Nanobody design against a FluMu N-terminal domain protein

The target is the Mu-like prophage FluMu N-terminal domain-containing protein from Pseudomonas abyssi, possibly just one domain of it. Its binding site combines largely hydrophobic strands with short helical stretches and acidic loops near the chain ends.

Target sequence: MPSAEAAKEGAAVEALWIRSVPESFRRCGFRFTREGFGIALDALTDEQIETLESDPNLVVERTSVTAEDDAE

Starting nanobody: QVQLQESGGGLVQAGGSLRLSCAASGTVSSIYNMGWYRQAPGKEREFVATIYSGGSTNYADSVKGRFTISRDNAKNTVYLQMNSLKPEDTAVYYCAVRIFERGGDPTLRRYWGQGTQVTVSS

Backbone model:
Amino acid sequence: MPSAEAAKEGAAVEALWIRSVPESFRRCGFRFTREGFGIALDALTDEQIETLESDPNLVVERTSVTAEDDAE
Amino acid sequence: QVQLQESGGGLVQAGGSLRLSCAASGTVSSIYNMGWYRQAPGKEREFVATIYSGGSTNYADSVKGRFTISRDNAKNTVYLQMNSLKPEDTAVYYCAVRIFERGGDPTLRRYWGQGTQVTVSS
Repeated sequence: MPSAEAAKEGAAVEALWIRSVPESFRRCGFRFTREGFGIALDALTDEQIETLESDPNLVVERTSVTAEDDAE
Repeated sequence: QVQLQESGGGLVQAGGSLRLSCAASGTVSSIYNMGWYRQAPGKEREFVATIYSGGSTNYADSVKGRFTISRDNAKNTVYLQMNSLKPEDTAVYYCAVRIFERGGDPTLRRYWGQGTQVTVSS
């Protein structure tokens, strides 16, 4: 049986990609920049997701990213 | 770019304990998970444990109940507490991290540490 990490390889990771409108902006314990960064949905509570998606200082994109585990 | 610094390896008697540390630095704002793999001579690298940014964990069957992964989010550091060590645990242990990156479309990119030797003697 593959390990749970191996079983997750090839599966899509649902995430938010979040950029700030201003150069820097803090929300929900994160510091966002205009370049932005991704956060997996399962690392956020529903309340945090709602807060981030509704904030006018943030540009939020839902995205799906494949993670692959390469033994080498 | 991301740099990983491992520490805590060494020589220990069977039944003993070691604690490995791995600190990530550089562009680490988008960490998806951090974890450990190991490779014994003549064998393929195998998964040991991972901790996800939301706090959930996963372990290889061969280490469940003996190893514990944890993290300090403020330091972007992951720890592997290894108890009840066996000679079969002898290997180079590698830290790995997956980070969301965007060079166009979003991707998850994996970075590796240099490895730290763990030797368990009987």

No experimental data are involved here: every structure and every effect on binding is a computational prediction. Residues are numbered sequentially along each chain, without antibody conventions.

At the start, the binder's CDR3 lays F100 across target V13, A15, G38, I39, A40 and V65, with L108 nearby, while its R98 and R102 form salt bridges with target E9 and E61. CDR1 sits by target F37 to A40, and CDR2 meets the target's N-terminal stretch. Each variant is made from, and compared with, the best design so far, called the incumbent.

The first variant combines N33S, G54N and N58E and is a better predicted binder. In CDR2, G54 only grazes target A43, whereas N54 rests against D42 and A43 and hydrogen bonds to D42. CDR1's S33 has no steady contact, and CDR2's E58 trades packing on target A4 for a light touch on K8. The new hydrogen bond may help, but the edits share the credit, and all three enter the incumbent.

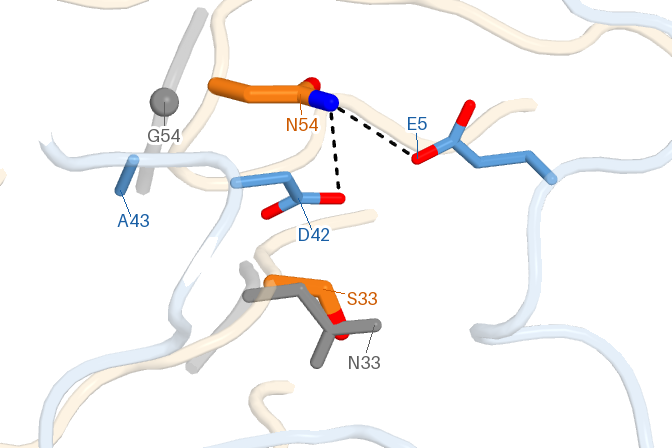
G54N and N33S near target E5, D42 and A43, with old side chains gray, new ones orange and target residues blue. Throughout, dashed lines are the polar contacts of just the one model drawn; the text follows the consensus of the predictions, so the two can differ.

With F100Y, R102G and T107L in CDR3, the nanobody is predicted to bind much worse. No reliable pose emerges. The edits add a hydroxyl at the hydrophobic patch, remove the arginine that meets target W17 and E61, and enlarge the residue beside target E68. Any of these could be responsible.

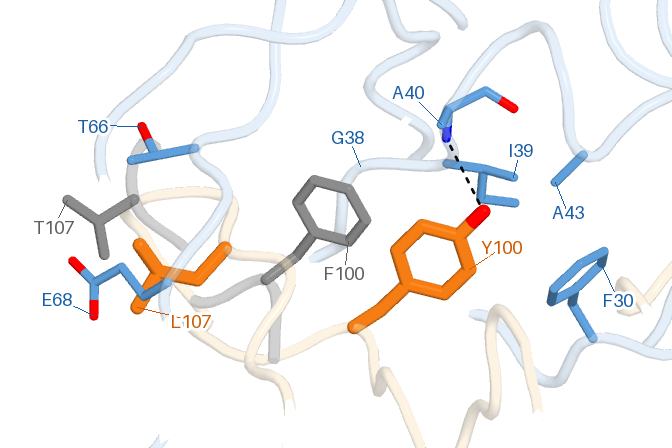
F100Y and T107L with target G38, I39, A40 and E68.

L108Q with R110I gives a far poorer predicted binder. In the incumbent, L108 lies against target V13 and A67, and R110 pairs with target D70. The variant cannot be placed with confidence, perhaps because it puts a polar group on a greasy surface and a greasy one beside an acid.

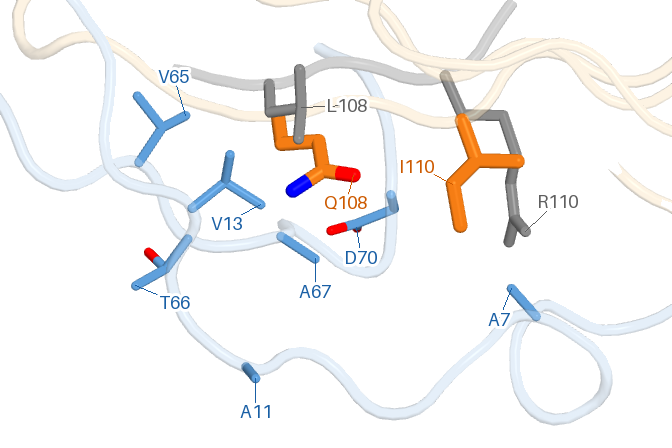
L108Q and R110I with target V13, V65, A67 and D70.

The pair S30Y and R110H is predicted to bind far worse. CDR1's S30 hydrogen bonds to the target backbone at G38; the tyrosine instead leans on target F30, F37 and I39. H110 gives up the salt bridge to target D70. The pose shifts, and binder R98, T107 and L108 lose contacts with target E68, so the added aromatic packing does not appear to compensate.

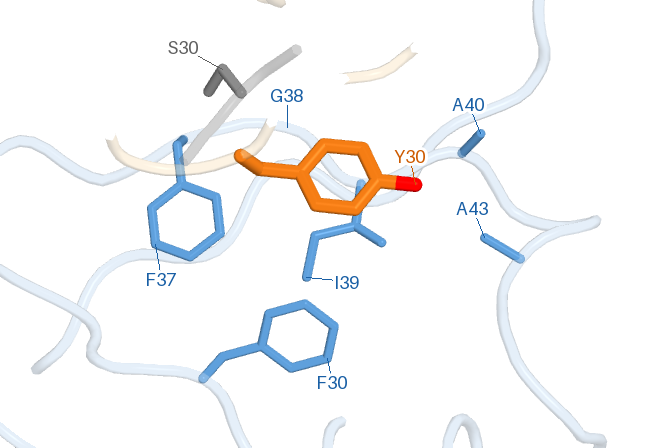
S30Y with target F30, F37, G38 and I39.

Combining S30D, N54G and T107V makes a much poorer predicted binder. These edits replace the side chains that hydrogen bond to target G38 and D42 and alter the one beside E68. Aspartate normally cannot donate a hydrogen bond as serine does, but without a trustworthy pose the cause stays open.

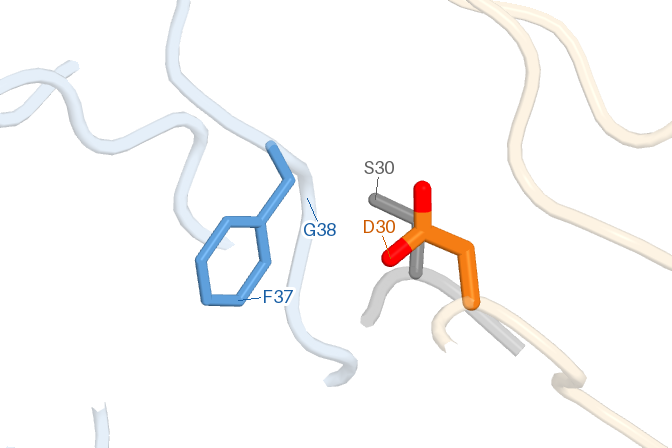
S30D beside target F37 and G38.

The variant carrying V28I and P106V is predicted to bind better. CDR1 position 28 has no steady target contact before or after. In CDR3, P106 touches only target T63, while V106 also reaches W17 and V65. Broader hydrophobic cover of the strands is the likelier explanation, though neither edit is tested alone. Both are carried forward.

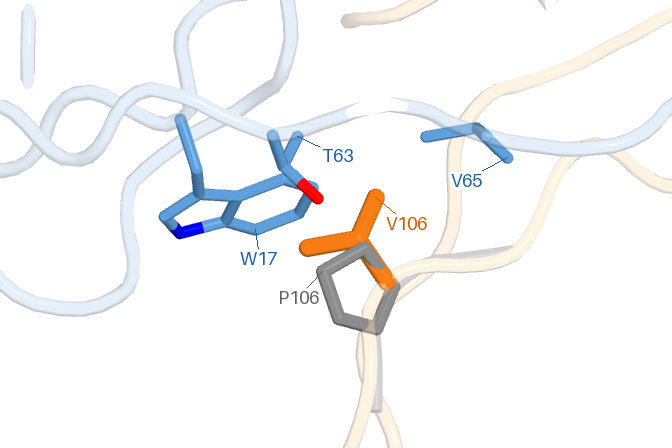
P106V with target W17, T63 and V65.

N54H alone yields a poorer predicted binder. Histidine keeps the hydrogen bond to target D42 and the packing on D42 and A43, and binder E58 picks up target S3. The contacts do not account for the decline.

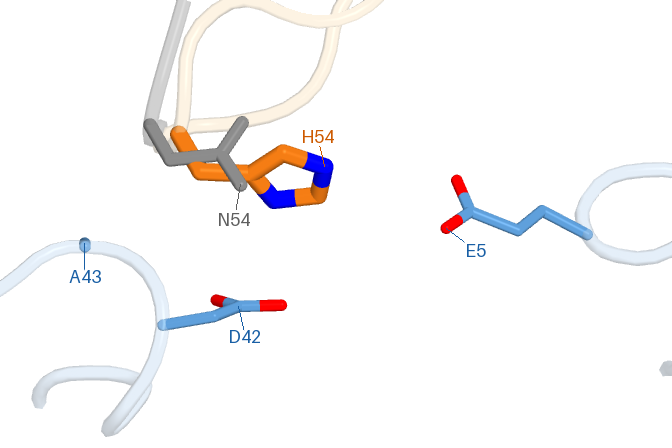
N54H with target E5, D42 and A43.

F100T together with E101L is predicted to bind much worse. The modelled complex has no dependable arrangement. Binder E101 only brushes target W17, whereas F100 covers much of the hydrophobic patch, so exchanging that ring for a small polar side chain is the more obvious suspect.

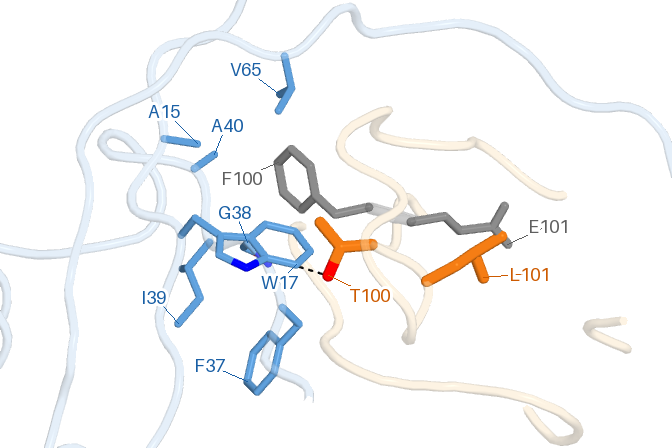
F100T and E101L with target A15, W17, G38, I39, A40 and V65.

F100L on its own is a poorer predicted binder. Leucine still reaches target A15, G38 and I39 but loses V13, A40 and V65, and binder N54 loses its hydrogen bond to target D42. Hydrophobicity alone seems insufficient here; the patch appears to need the breadth of a ring.

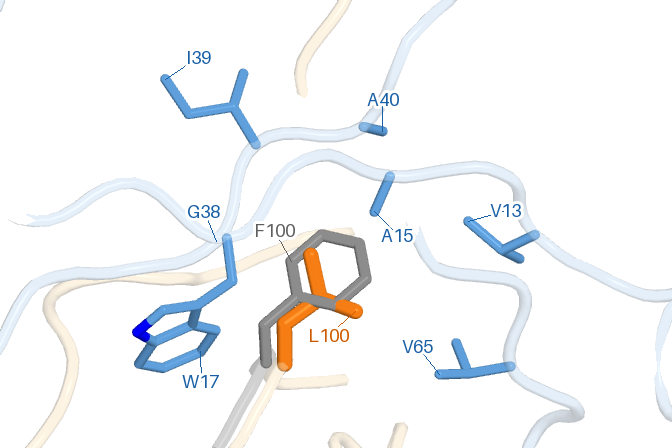
F100L with target V13, A15, G38, I39, A40 and V65.

With S53Y in CDR2, the design is predicted to bind far worse. Serine hardly touches target A40 and A43, while tyrosine presses on both and hydrogen bonds to D42. The neighbouring binder residue N54, however, loses both its bond and its packing with D42. The ring probably crowds a spot that suits something small.

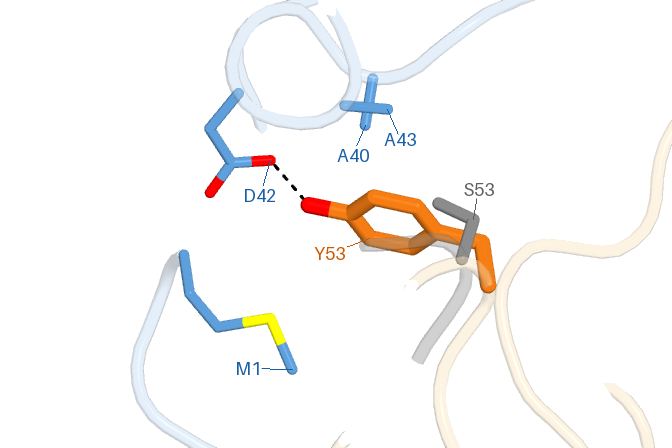
S53Y with target A40, D42 and A43.

S30Q plus N54R produces a poorer predicted binder. Q30 lies on target F37 and no longer bonds to the G38 backbone. R54 forms a salt bridge with target D42 but loses A43. Either edit may carry the cost, and the new charge pair does not bring a net gain.

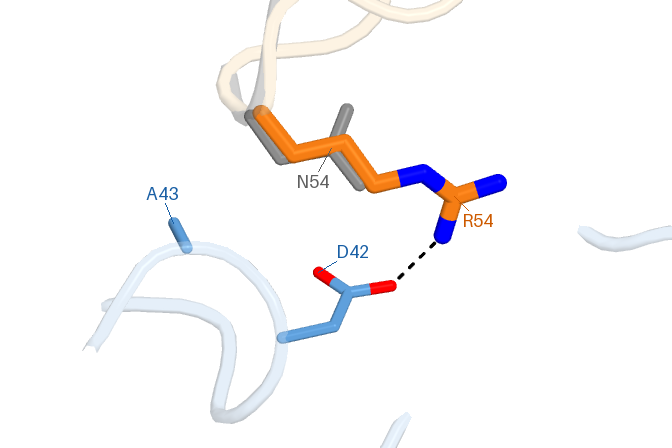
N54R beside target D42 and A43.

The CDR3 set F100Y, R102K and V106I is predicted to bind much worse. Y100 hydrogen bonds to the target backbone at A40 but loses packing on V13 and A40. K102 stays on target W17 without the salt bridge to E61, and I106 has the same partners as valine. The losses at 100 and 102 plausibly outweigh a new salt bridge from binder R109 to target E68.

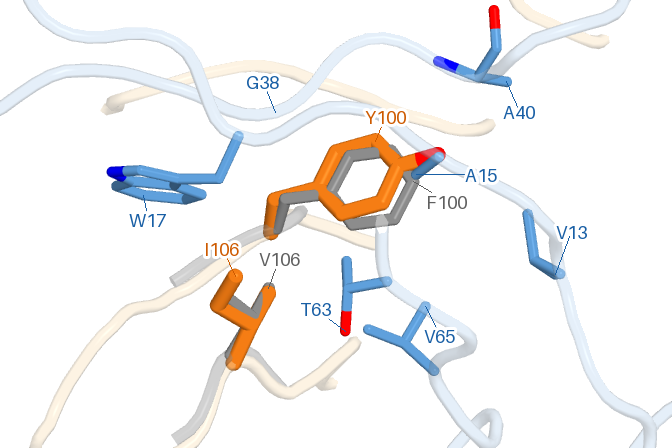
F100Y and V106I with target V13, A15, W17, A40, T63 and V65.

N54S is predicted to bind about as well as the incumbent, which stays in place. Serine touches target D42 without hydrogen bonding to it and misses A43. Elsewhere, binder Y52 and E58 gain polar contacts with target K8, while R98 loses its bond to target E68. These shifts may offset each other, and the D42 hydrogen bond looks dispensable.

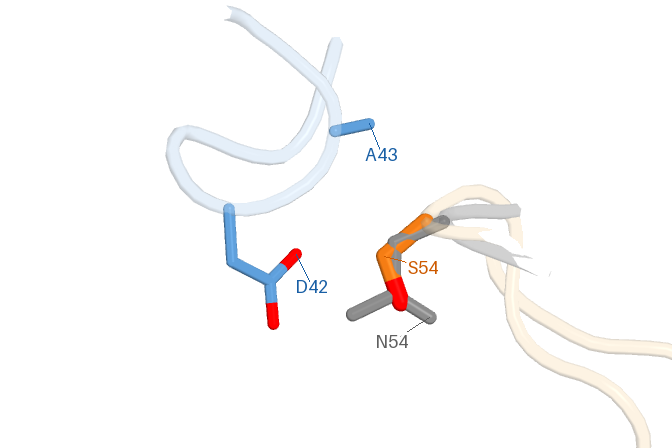
N54S beside target D42 and A43.

R98K with R110W gives a poorer predicted binder. K98 loses the hydrogen bond to the target backbone at E68 and merely skims A67. W110 bonds to that backbone but surrenders the salt bridges to target D69 and D70 and a backbone bond with A71. Removing a positive charge from beside this acidic tail is a likely cost.

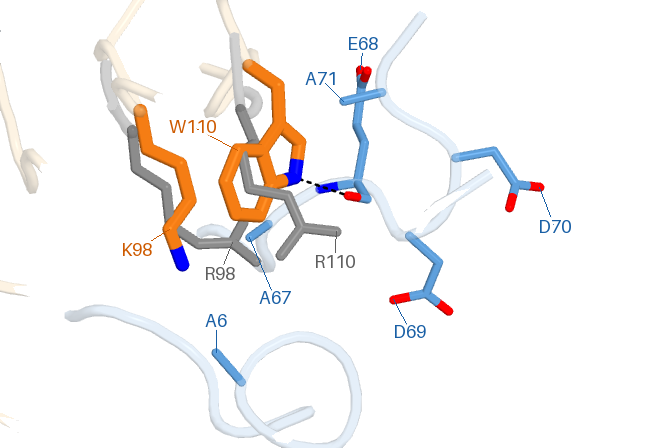
R110W and R98K with target A67, E68, D69, D70 and A71.

The single edit R98S is predicted to bind better. In the incumbent, R98 reaches the target backbone at E68; serine hydrogen bonds to target E9 instead. Binder S33 also bonds to E9, S56 bonds to target K8, and framework F47 meets target A6, while contacts with target F37, V65 and E68 thin out. A short side chain may let the target's N-terminal helix settle closer, room that lysine would not offer. S98 joins the incumbent.

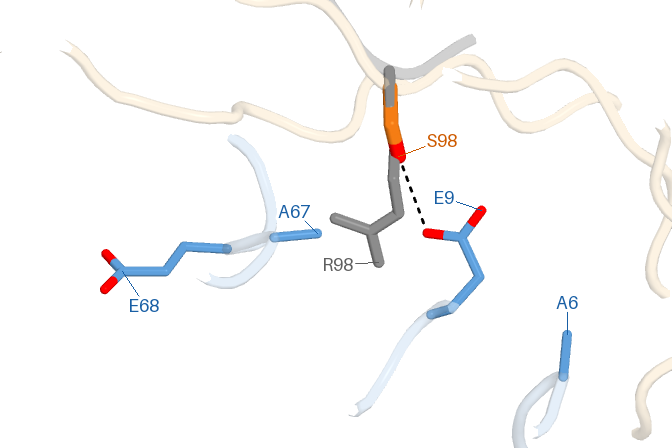
R98S with target A6, E9, A67 and E68.

S29F and Y52Q together make a far poorer predicted binder. CDR1's S29 grazes target F37, but F29 finds no lasting partner. In CDR2, Y52 lies against target K8, whereas Q52 sits on A43. The pose moves, binder S30 loses its bond to target G38, and Y32 leaves target V13 and A40. The tyrosine may help hold the orientation, although its role is not isolated.

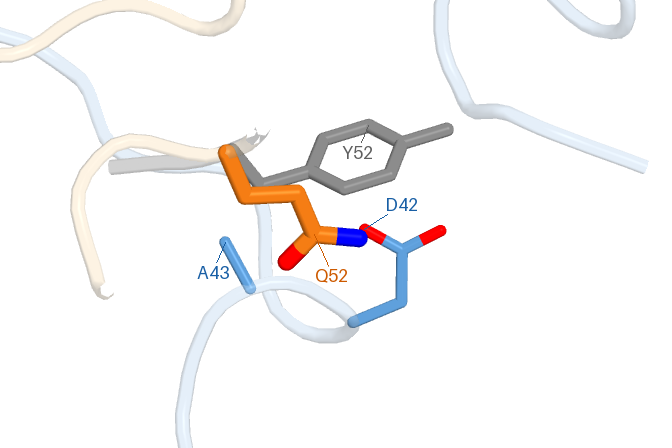
Y52Q with target D42 and A43, the old binder laid onto the new pose.

The variant with Y32F, S53N and R102A is predicted to bind far worse. F32 keeps tyrosine's packing on target V13 and A40, and N53 reaches target F30. A102 still touches target W17 but cannot pair with E61. Binder N54, E58 and F100 also lose contacts. The missing salt bridge and the larger residue at 53 are both plausible causes.

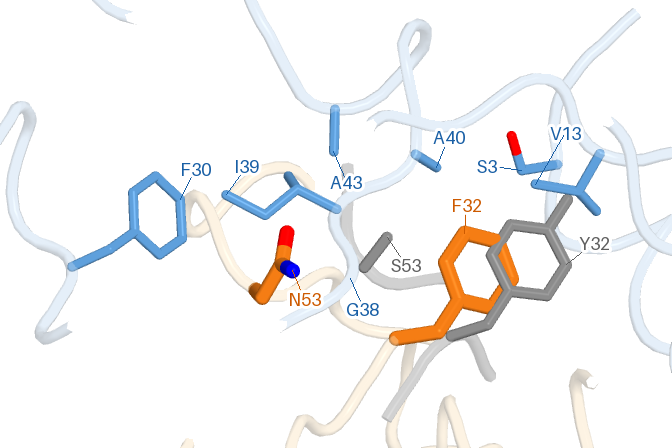
Y32F and S53N with target V13, F30, A40 and A43.

The best design overall carries V28I, N33S, G54N, N58E, R98S and P106V. It is a far better predicted binder than the start, and its interface is modelled with confidence.

Final sequence: QVQLQESGGGLVQAGGSLRLSCAASGTISSIYSMGWYRQAPGKEREFVATIYSNGSTEYADSVKGRFTISRDNAKNTVYLQMNSLKPEDTAVYYCAVSIFERGGDVTLRRYWGQGTQVTVSS

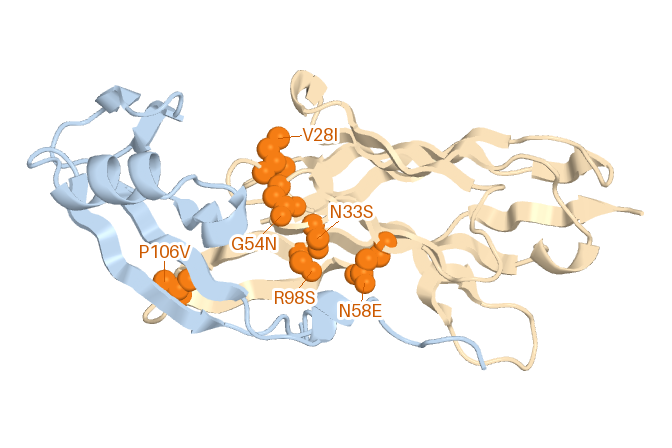
The whole final complex, with the target pale blue, the binder pale orange and side chains that differ from the start as orange spheres.

The predictions favor a binder that covers this target's hydrophobic strands and meets their edges with polar groups. Binder position 100 prefers phenylalanine over target V13, A15, A40 and V65, flanked by Y32, V106 and L108. Arginines at 102 and 110 suit target E61 and the acidic tail, though they are only ever replaced alongside other edits. Near the target's N-terminal helix, the favored arrangement has serines at binder 98 and 33 bonding to E9, with Y52, S56 and E58 around K8. Small polar residues suit binder positions 30 and 53, and asparagine or serine suits 54. The predictions argue against shrinking F100, adding bulk at 53 or 54, and giving up the arginine salt bridges, even when the replacement makes new contacts of its own.